Side-chain changes in a minibinder against a putative CheW protein

The starting design was an 81-residue minibinder with two helices and three strands, modelled with its strands against a putative CheW protein from Bacillota. All structures and binding outcomes described here were computed, and none was measured.

Target sequence: MKNSEFDKEVVFDTEDGMKDKYLVFKIENQFYAIEIRYVTEIIGIQPITEIPHQQPYVKGVINLRGKIIPVIDVRIRMGKEFRKYDDRTCIIVVNVNDVDVGLIVDYVSEVLIIKEEALSTPPDISEADDENKFVRYVGNLTDRLILILDCEKLVLPDKVIKLN

Starting design: PTRAERLLAEARRIMMRARARRGLRAVEPDLIVPLRETDVASGERIWVLFGRFEDARGRRRSVFYESREVDRVVAEYVAAL

The two are predicted to dock like this:
Amino acid sequence: MKNSEFDKEVVFDTEDGMKDKYLVFKIENQFYAIEIRYVTEIIGIQPITEIPHQQPYVKGVINLRGKIIPVIDVRIRMGKEFRKYDDRTCIIVVNVNDVDVGLIVDYVSEVLIIKEEALSTPPDISEADDENKFVRYVGNLTDRLILILDCEKLVLPDKVIKLN
Amino acid sequence: PTRAERLLAEARRIMMRARARRGLRAVEPDLIVPLRETDVASGERIWVLFGRFEDARGRRRSVFYESREVDRVVAEYVAAL
């Protein structure tokens, strides 16, 4: 037994608490993941306030406890068509270089612990496939592939998203 | 409320009580997603709550929280979906 109370809290602000952990989510029929060290919150879809003159994948902003957070649609970011949001739609709030960004995904499924030796580097992705240009690693599990996205590249637009 | 909504509310209360028993300051928990955590190498699986709270210095902390109480509630929540 881990302890006599059967209670454990793992705090993500330590290297041991976040090492080798990946938050798995789904877009269409494909599993993707991001390193959990970037994740600060996971919330359900909320009303989004549209802002003008943005790339199509920038859906707008949300108000998260008084903080204005830009949100991007990962489907559209990866070159797929928009899908109407529903009860399962989540916003994964990530912090990348001190910038909070919400990632809209179809469904968040689980956390995986994947050791570095179980990860592969994908083939050269300079070949312009919108979906594959964000893939940093491939996790080849017994029953499925997990495409691990480069969270920094995913949130870094052609123009930096700044509110001010 | 739906059965899933009631189970989420129960999980949130369990987390709040557990943190209070540890003497921790609890900001309203960001109990967001009940999740399965799987160690790929061993195949070990546990049920966790991904949540957020503020520490004594006002810093936001993200946590995975696990307990036997949470295991039951999260497993029932996933089955209710």

The binder's first strand paired with the target through backbone hydrogen bonds to Val111 and Ile113. On its second strand, Phe50 rested against target Val39 and Ile42, while on the third, Phe64 lay among target Phe12, Lys21, Ile36 and Val111. Each round altered the baseline, meaning the best design up to that point, and was judged against it.

Round 1 combined Arg22Glu, Glu37Ser, Phe64Leu and Arg68Asp, and predicted affinity was lower. In the baseline, binder Glu37 formed a salt bridge with target Lys21, Phe64 occupied a largely nonpolar patch, and Arg68 lay against target Phe6. The variant could not be placed reliably, leaving it unclear which change mattered, and it was set aside.

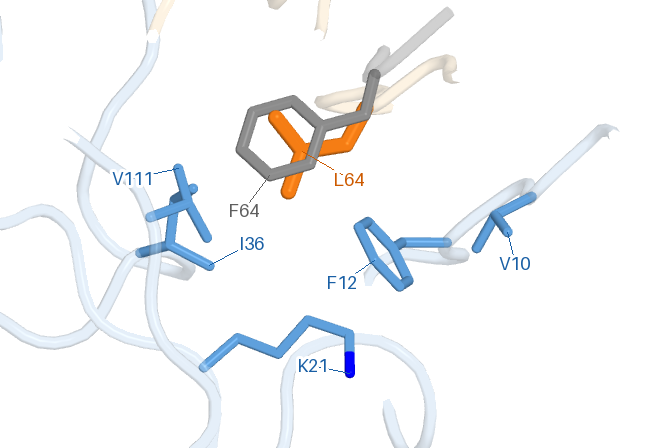
Phe64Leu is shown with the old side chain in gray, the new one in orange, and target residues including Phe12, Lys21 and Ile36 in blue. In every panel, a dashed line is a polar contact in that particular model; a bond that most other predictions lack is treated as absent in the text.

Round 2 tried Phe64Lys alone, which was predicted to be severely damaging. No dependable binding arrangement emerged. A charged amine was probably a poor substitute for the ring that had touched target Phe12, Ile36 and Val111, especially with the target's positive Lys21 close by.

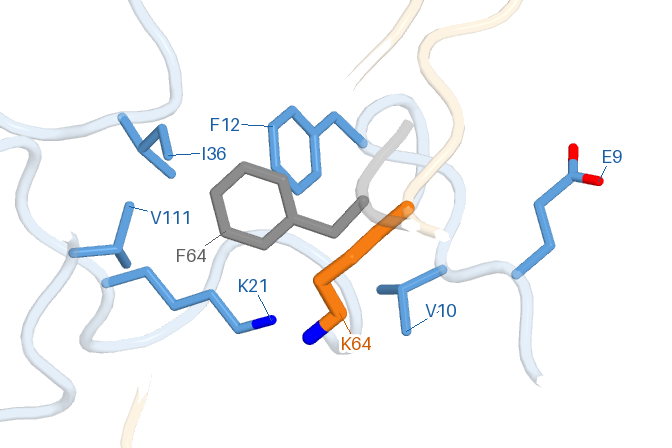
Phe64Lys is overlaid on the baseline pose near target Phe12, Lys21, Ile36 and Val111.

With Leu35His in round 3, the design was predicted to bind far worse. Leu35, on the binder's first strand, had only grazed target Leu23, Val108 and Val111, yet the variant had no convincing placement. All three neighbours are hydrophobic, which suggests that a polar ring was ill suited to this spot.

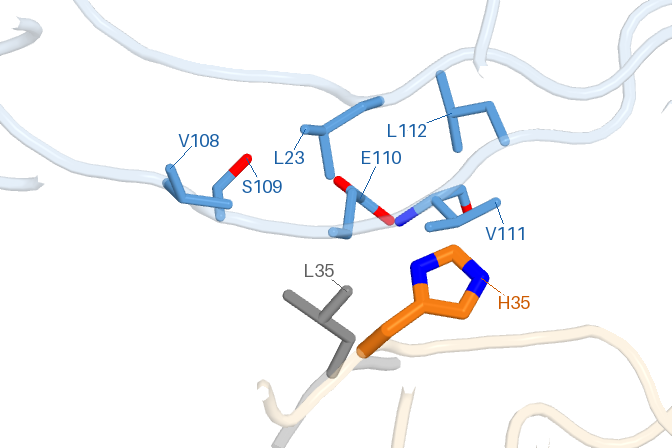
Leu35His is superimposed on the baseline pose beside target Leu23, Val108 and Val111.

Round 4 brought Leu31Tyr, Val33Arg, Ile46Gly and Phe64Leu, and the modelled interface improved greatly. In a binder loop where leucine had made no lasting contact, Tyr31 lay against target Glu41 and Ile42. Both Tyr31 and Arg33 hydrogen-bonded to the backbone of target Ile42, something their nonpolar predecessors' side chains could not do. Binder Leu64 touched target Met18, Lys21 and Ile36 and made a backbone hydrogen bond with Phe12, while position 46 had no stable contact before or after. No single change could be credited, and all four entered the new baseline.

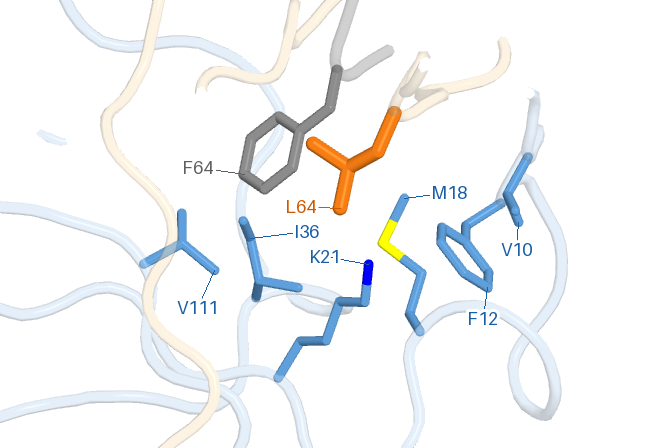
Phe64Leu appears among target Phe12, Met18, Lys21 and Ile36.

In round 5, Phe50Asp left predicted affinity far lower. This second-strand ring had been covering target Ile36, Val39 and Thr40, and without it the binder's position became uncertain. Aspartate likely gave up that packing while placing a charge where it would be costly to shield from water.

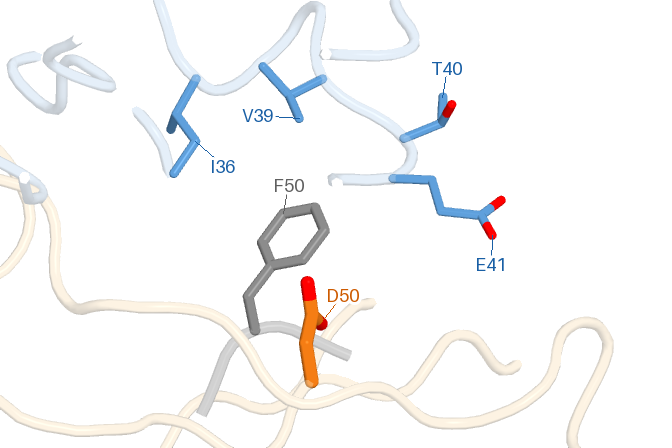
Phe50Asp is laid over the baseline pose next to target Ile36, Val39, Thr40 and Glu41.

Ile14Glu, Arg36Lys, Glu37Ile and Leu64Phe made up round 6, and the variant was predicted to bind worse. Binder Glu14 made no lasting contact, and Lys36 kept the backbone bond to target Val111. Ile37 touched target Lys21 but could not form the salt bridge, while Phe64 lacked the backbone bond to target Phe12. The binder also shifted, and its Val63 lost contact with target Asp13, so the cost may have had several sources.

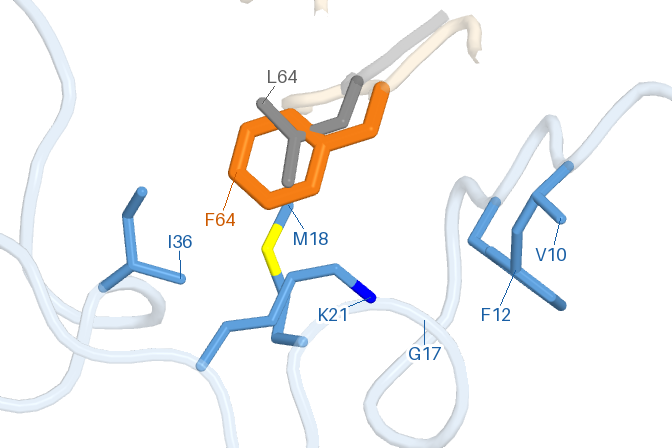
Leu64Phe is drawn with target Phe12, Met18, Lys21 and Ile36.

Round 7 introduced Ala18His, Arg33Phe, Arg52Asn and Ser67Asp, and the modelled interface deteriorated. Binder Phe33 still leaned on target Ile42 but lost the hydrogen bond. Asn52 traded a salt bridge with target Glu41 for a bond to the Thr40 backbone. Asp67 gave up serine's contacts with target Lys8 and Glu9, perhaps repelled by the latter, and His18 made no consistent contact. The losses apparently outweighed the gains.

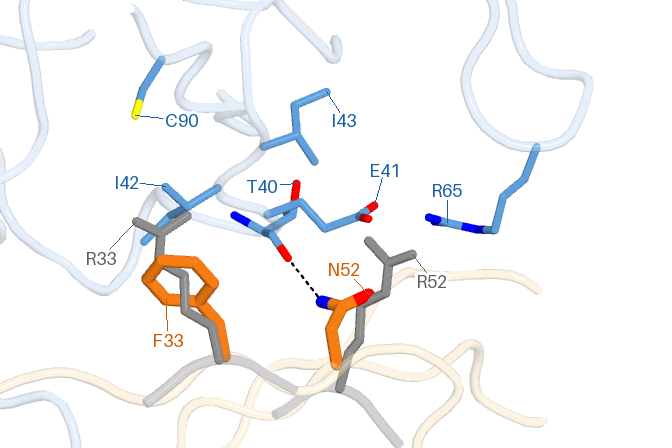
Arg52Asn and Arg33Phe are shown near target Thr40, Glu41, Ile42 and Arg65.

Round 8 grouped Arg21Asp, Thr38Ile, Asp39Leu and Leu64Val, a set predicted to be very damaging. No trustworthy complex was obtained, so only the old contacts offered clues. Binder Arg21 had formed a salt bridge with target Glu9, and Thr38 a hydrogen bond with target Glu110. Neither replacement could supply the same interaction, and the shorter valine may also have fitted less well at position 64.

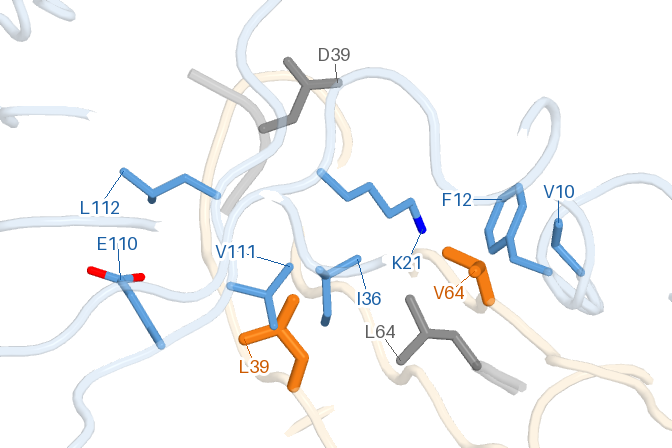
Leu64Val and Asp39Leu are overlaid on the baseline pose with target Phe12, Lys21, Ile36, Glu110 and Leu112.

After Tyr31Thr, Leu35Met, Glu37Asp and Phe50Trp in round 9, predicted affinity was much lower. All four binder positions had touched the target, and the variant's placement was doubtful. Threonine may have been too short to reach target Ile42, or tryptophan too bulky for the surface around Val39, but the effects could not be separated.

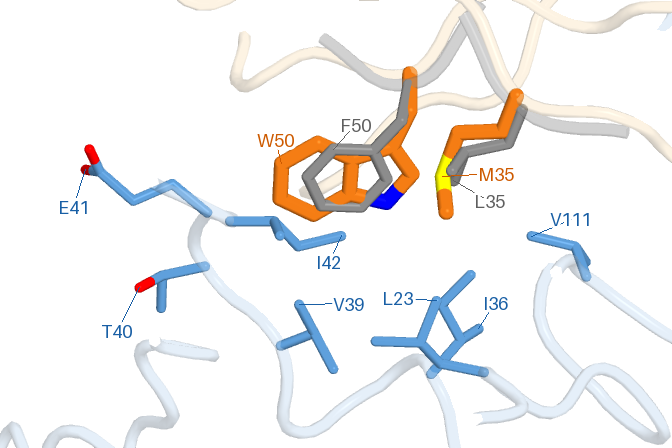
Phe50Trp and Leu35Met appear with target Leu23, Ile36, Val39, Ile42 and Val111.

Round 10 tested Glu37Val, which was predicted to be tolerated, leaving affinity about level. Valine, a good strand former, retained the packing against target Val111 and Ile113 but lost the salt bridge to Lys21. That bridge thus seemed dispensable, although a new one between binder Arg45 and target Glu110 may have compensated. The baseline kept Glu37.

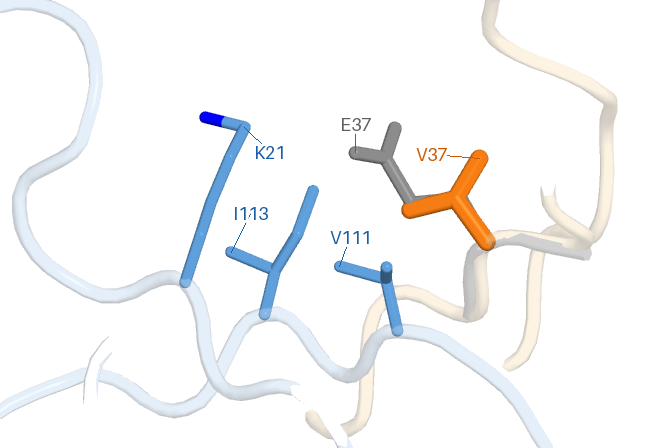
Glu37Val is shown beside target Lys21, Val111 and Ile113.

The round 11 variant carried Ala9Arg, Arg22Glu, Arg33Phe and Glu37Ser and was predicted to bind worse. Binder Arg9 made no stable contact, and Glu22 reached target Phe12. Phe33 again lacked the hydrogen bond to target Ile42, while the small Ser37 only brushed Val111, giving up packing that valine had preserved. Binder Leu35, Val63 and Ser67 lost contacts too, which a new bond from Ser62 to target Thr40 apparently did not offset.

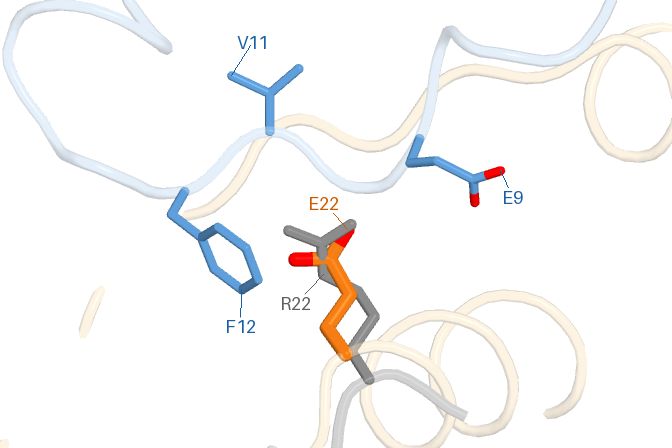
Arg22Glu is drawn near target Glu9, Val11 and Phe12.

Round 12 made the single change Leu64Glu, and the modelled interface deteriorated sharply. Leucine had nestled against target Met18, Lys21 and Ile36, whereas glutamate yielded no credible pose despite the nearby lysine. Taken with Phe64Lys, this suggested that the site favored a hydrophobic side chain over a charge of either sign.

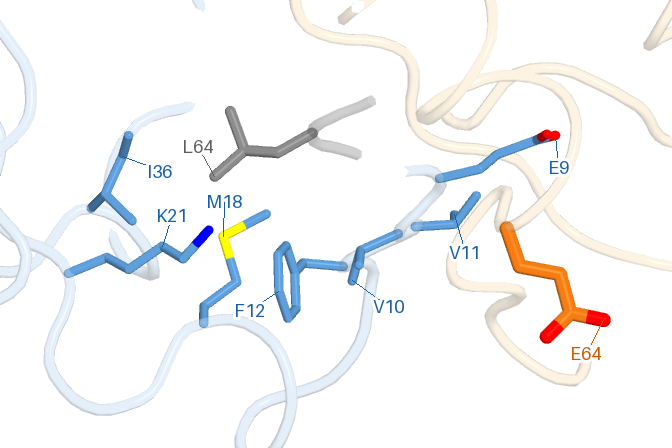
Leu64Glu is superimposed on the baseline pose among target Phe12, Met18, Lys21 and Ile36.

In round 13, Ala18Lys, Val40Ile, Arg52Ser and Glu66Tyr together gave far lower predicted affinity. Two salt bridges were no longer possible, from binder Arg52 to target Glu41 and from binder Glu66 to target Lys21. Isoleucine also added bulk where Val40 had fitted against target Leu112, Ile113 and Leu141. With no reliable model of the complex, the cause remained open.

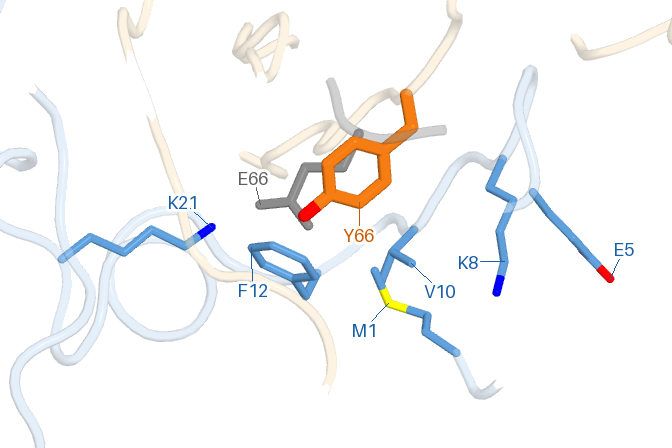
Glu66Tyr appears with target Lys8, Val10, Phe12 and Lys21.

With Arg52Leu in round 14, the design was predicted to bind better. The second-strand arginine had paired with target Glu41 but also sat near the like-charged Arg65. Leucine packed against target Thr40 and Glu41, plausibly relieving repulsion while offering more nonpolar surface than the asparagine or serine tried in earlier groups. Leu52 joined the baseline.

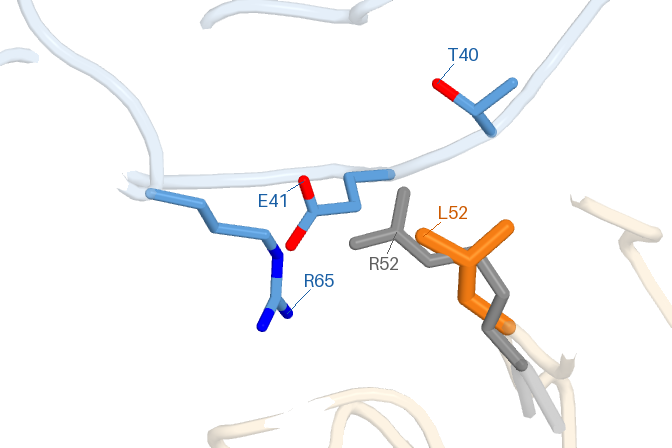
Arg52Leu is shown next to target Thr40, Glu41 and Arg65.

Round 15 applied Gly46Ile, restoring the starting residue, and predicted affinity was far higher. Neither residue touched the target consistently, so direct contact did not explain the result. Isoleucine favors strands much more than glycine does and may have steadied the binder's sheet. Elsewhere, binder Phe50 gained contacts with target Glu41 and Ile42, Tyr31 moved from those two residues to Ile43, and Leu35 lost its contact with Ile42. The change was carried forward, a reminder that a favorable group such as round 4 can contain a change worth undoing.

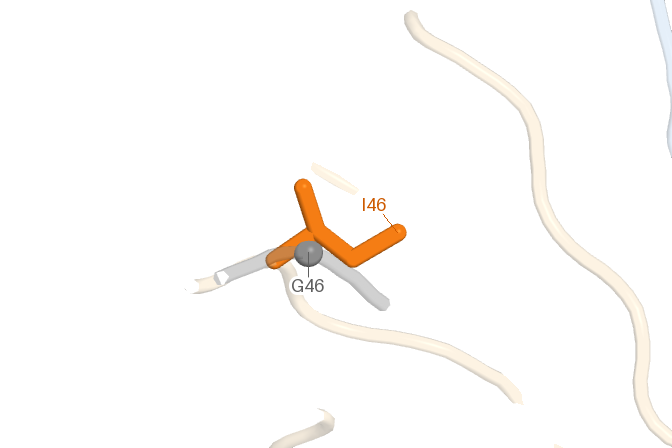
Gly46Ile is shown with no target residue near enough to be drawn.

Round 16 combined Arg22Asn, Tyr31Leu, Phe50Met and Glu66Phe, and the variant was predicted to bind much worse. Its position on the target was unresolved. The changes removed the binder groups that had hydrogen-bonded to target Gln46 (Tyr31) and paired with target Lys21 (Glu66), along with the broadly packed Phe50 ring. Any of these could have contributed, and the baseline stood.

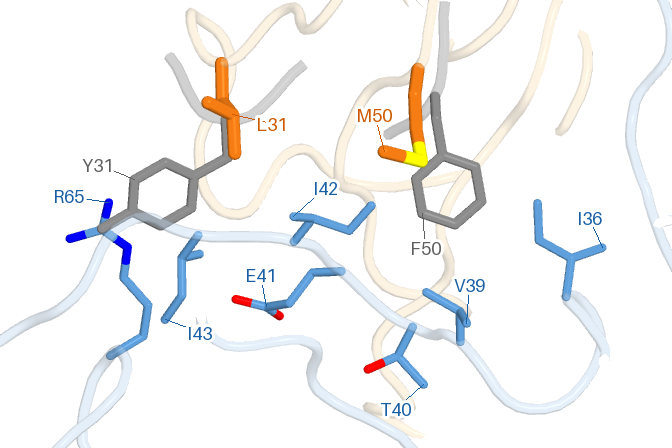
Phe50Met and Tyr31Leu are drawn with target Ile36, Val39, Ile42 and Ile43.

The best design overall came from round 15 and was predicted to bind far better than the start, with a confidently modelled interface. It differed from the start by Leu31Tyr, Val33Arg, Arg52Leu and Phe64Leu.

Final design: PTRAERLLAEARRIMMRARARRGLRAVEPDYIRPLRETDVASGERIWVLFGLFEDARGRRRSVLYESREVDRVVAEYVAAL

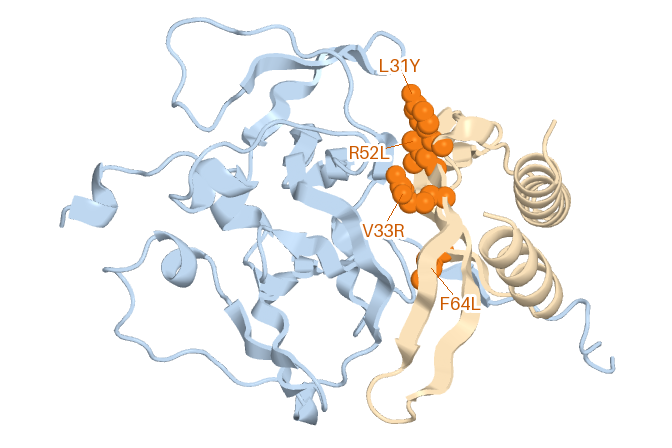
The whole final complex is shown with the target in pale blue, the binder in pale orange and the side chains that differ from the start as orange spheres.

The predictions favored a binder whose residues 36 to 40 paired with the target backbone at Val111 and Ile113, supported by hydrophobic side chains: leucine at 35, phenylalanine at 50 and leucine at 64. Leucine was preferred to arginine at binder position 52, near target Arg65, and isoleucine to glycine at 46, even without direct contact. Binder Tyr31 and Arg33 appeared to suit the region around target Ile42 and Ile43, though neither was tested alone, and position 37 accepted glutamate or valine, both of which packed against the target strand. The clearest things to avoid were histidine at 35, aspartate at 50, either charge at 64 and glycine at 46.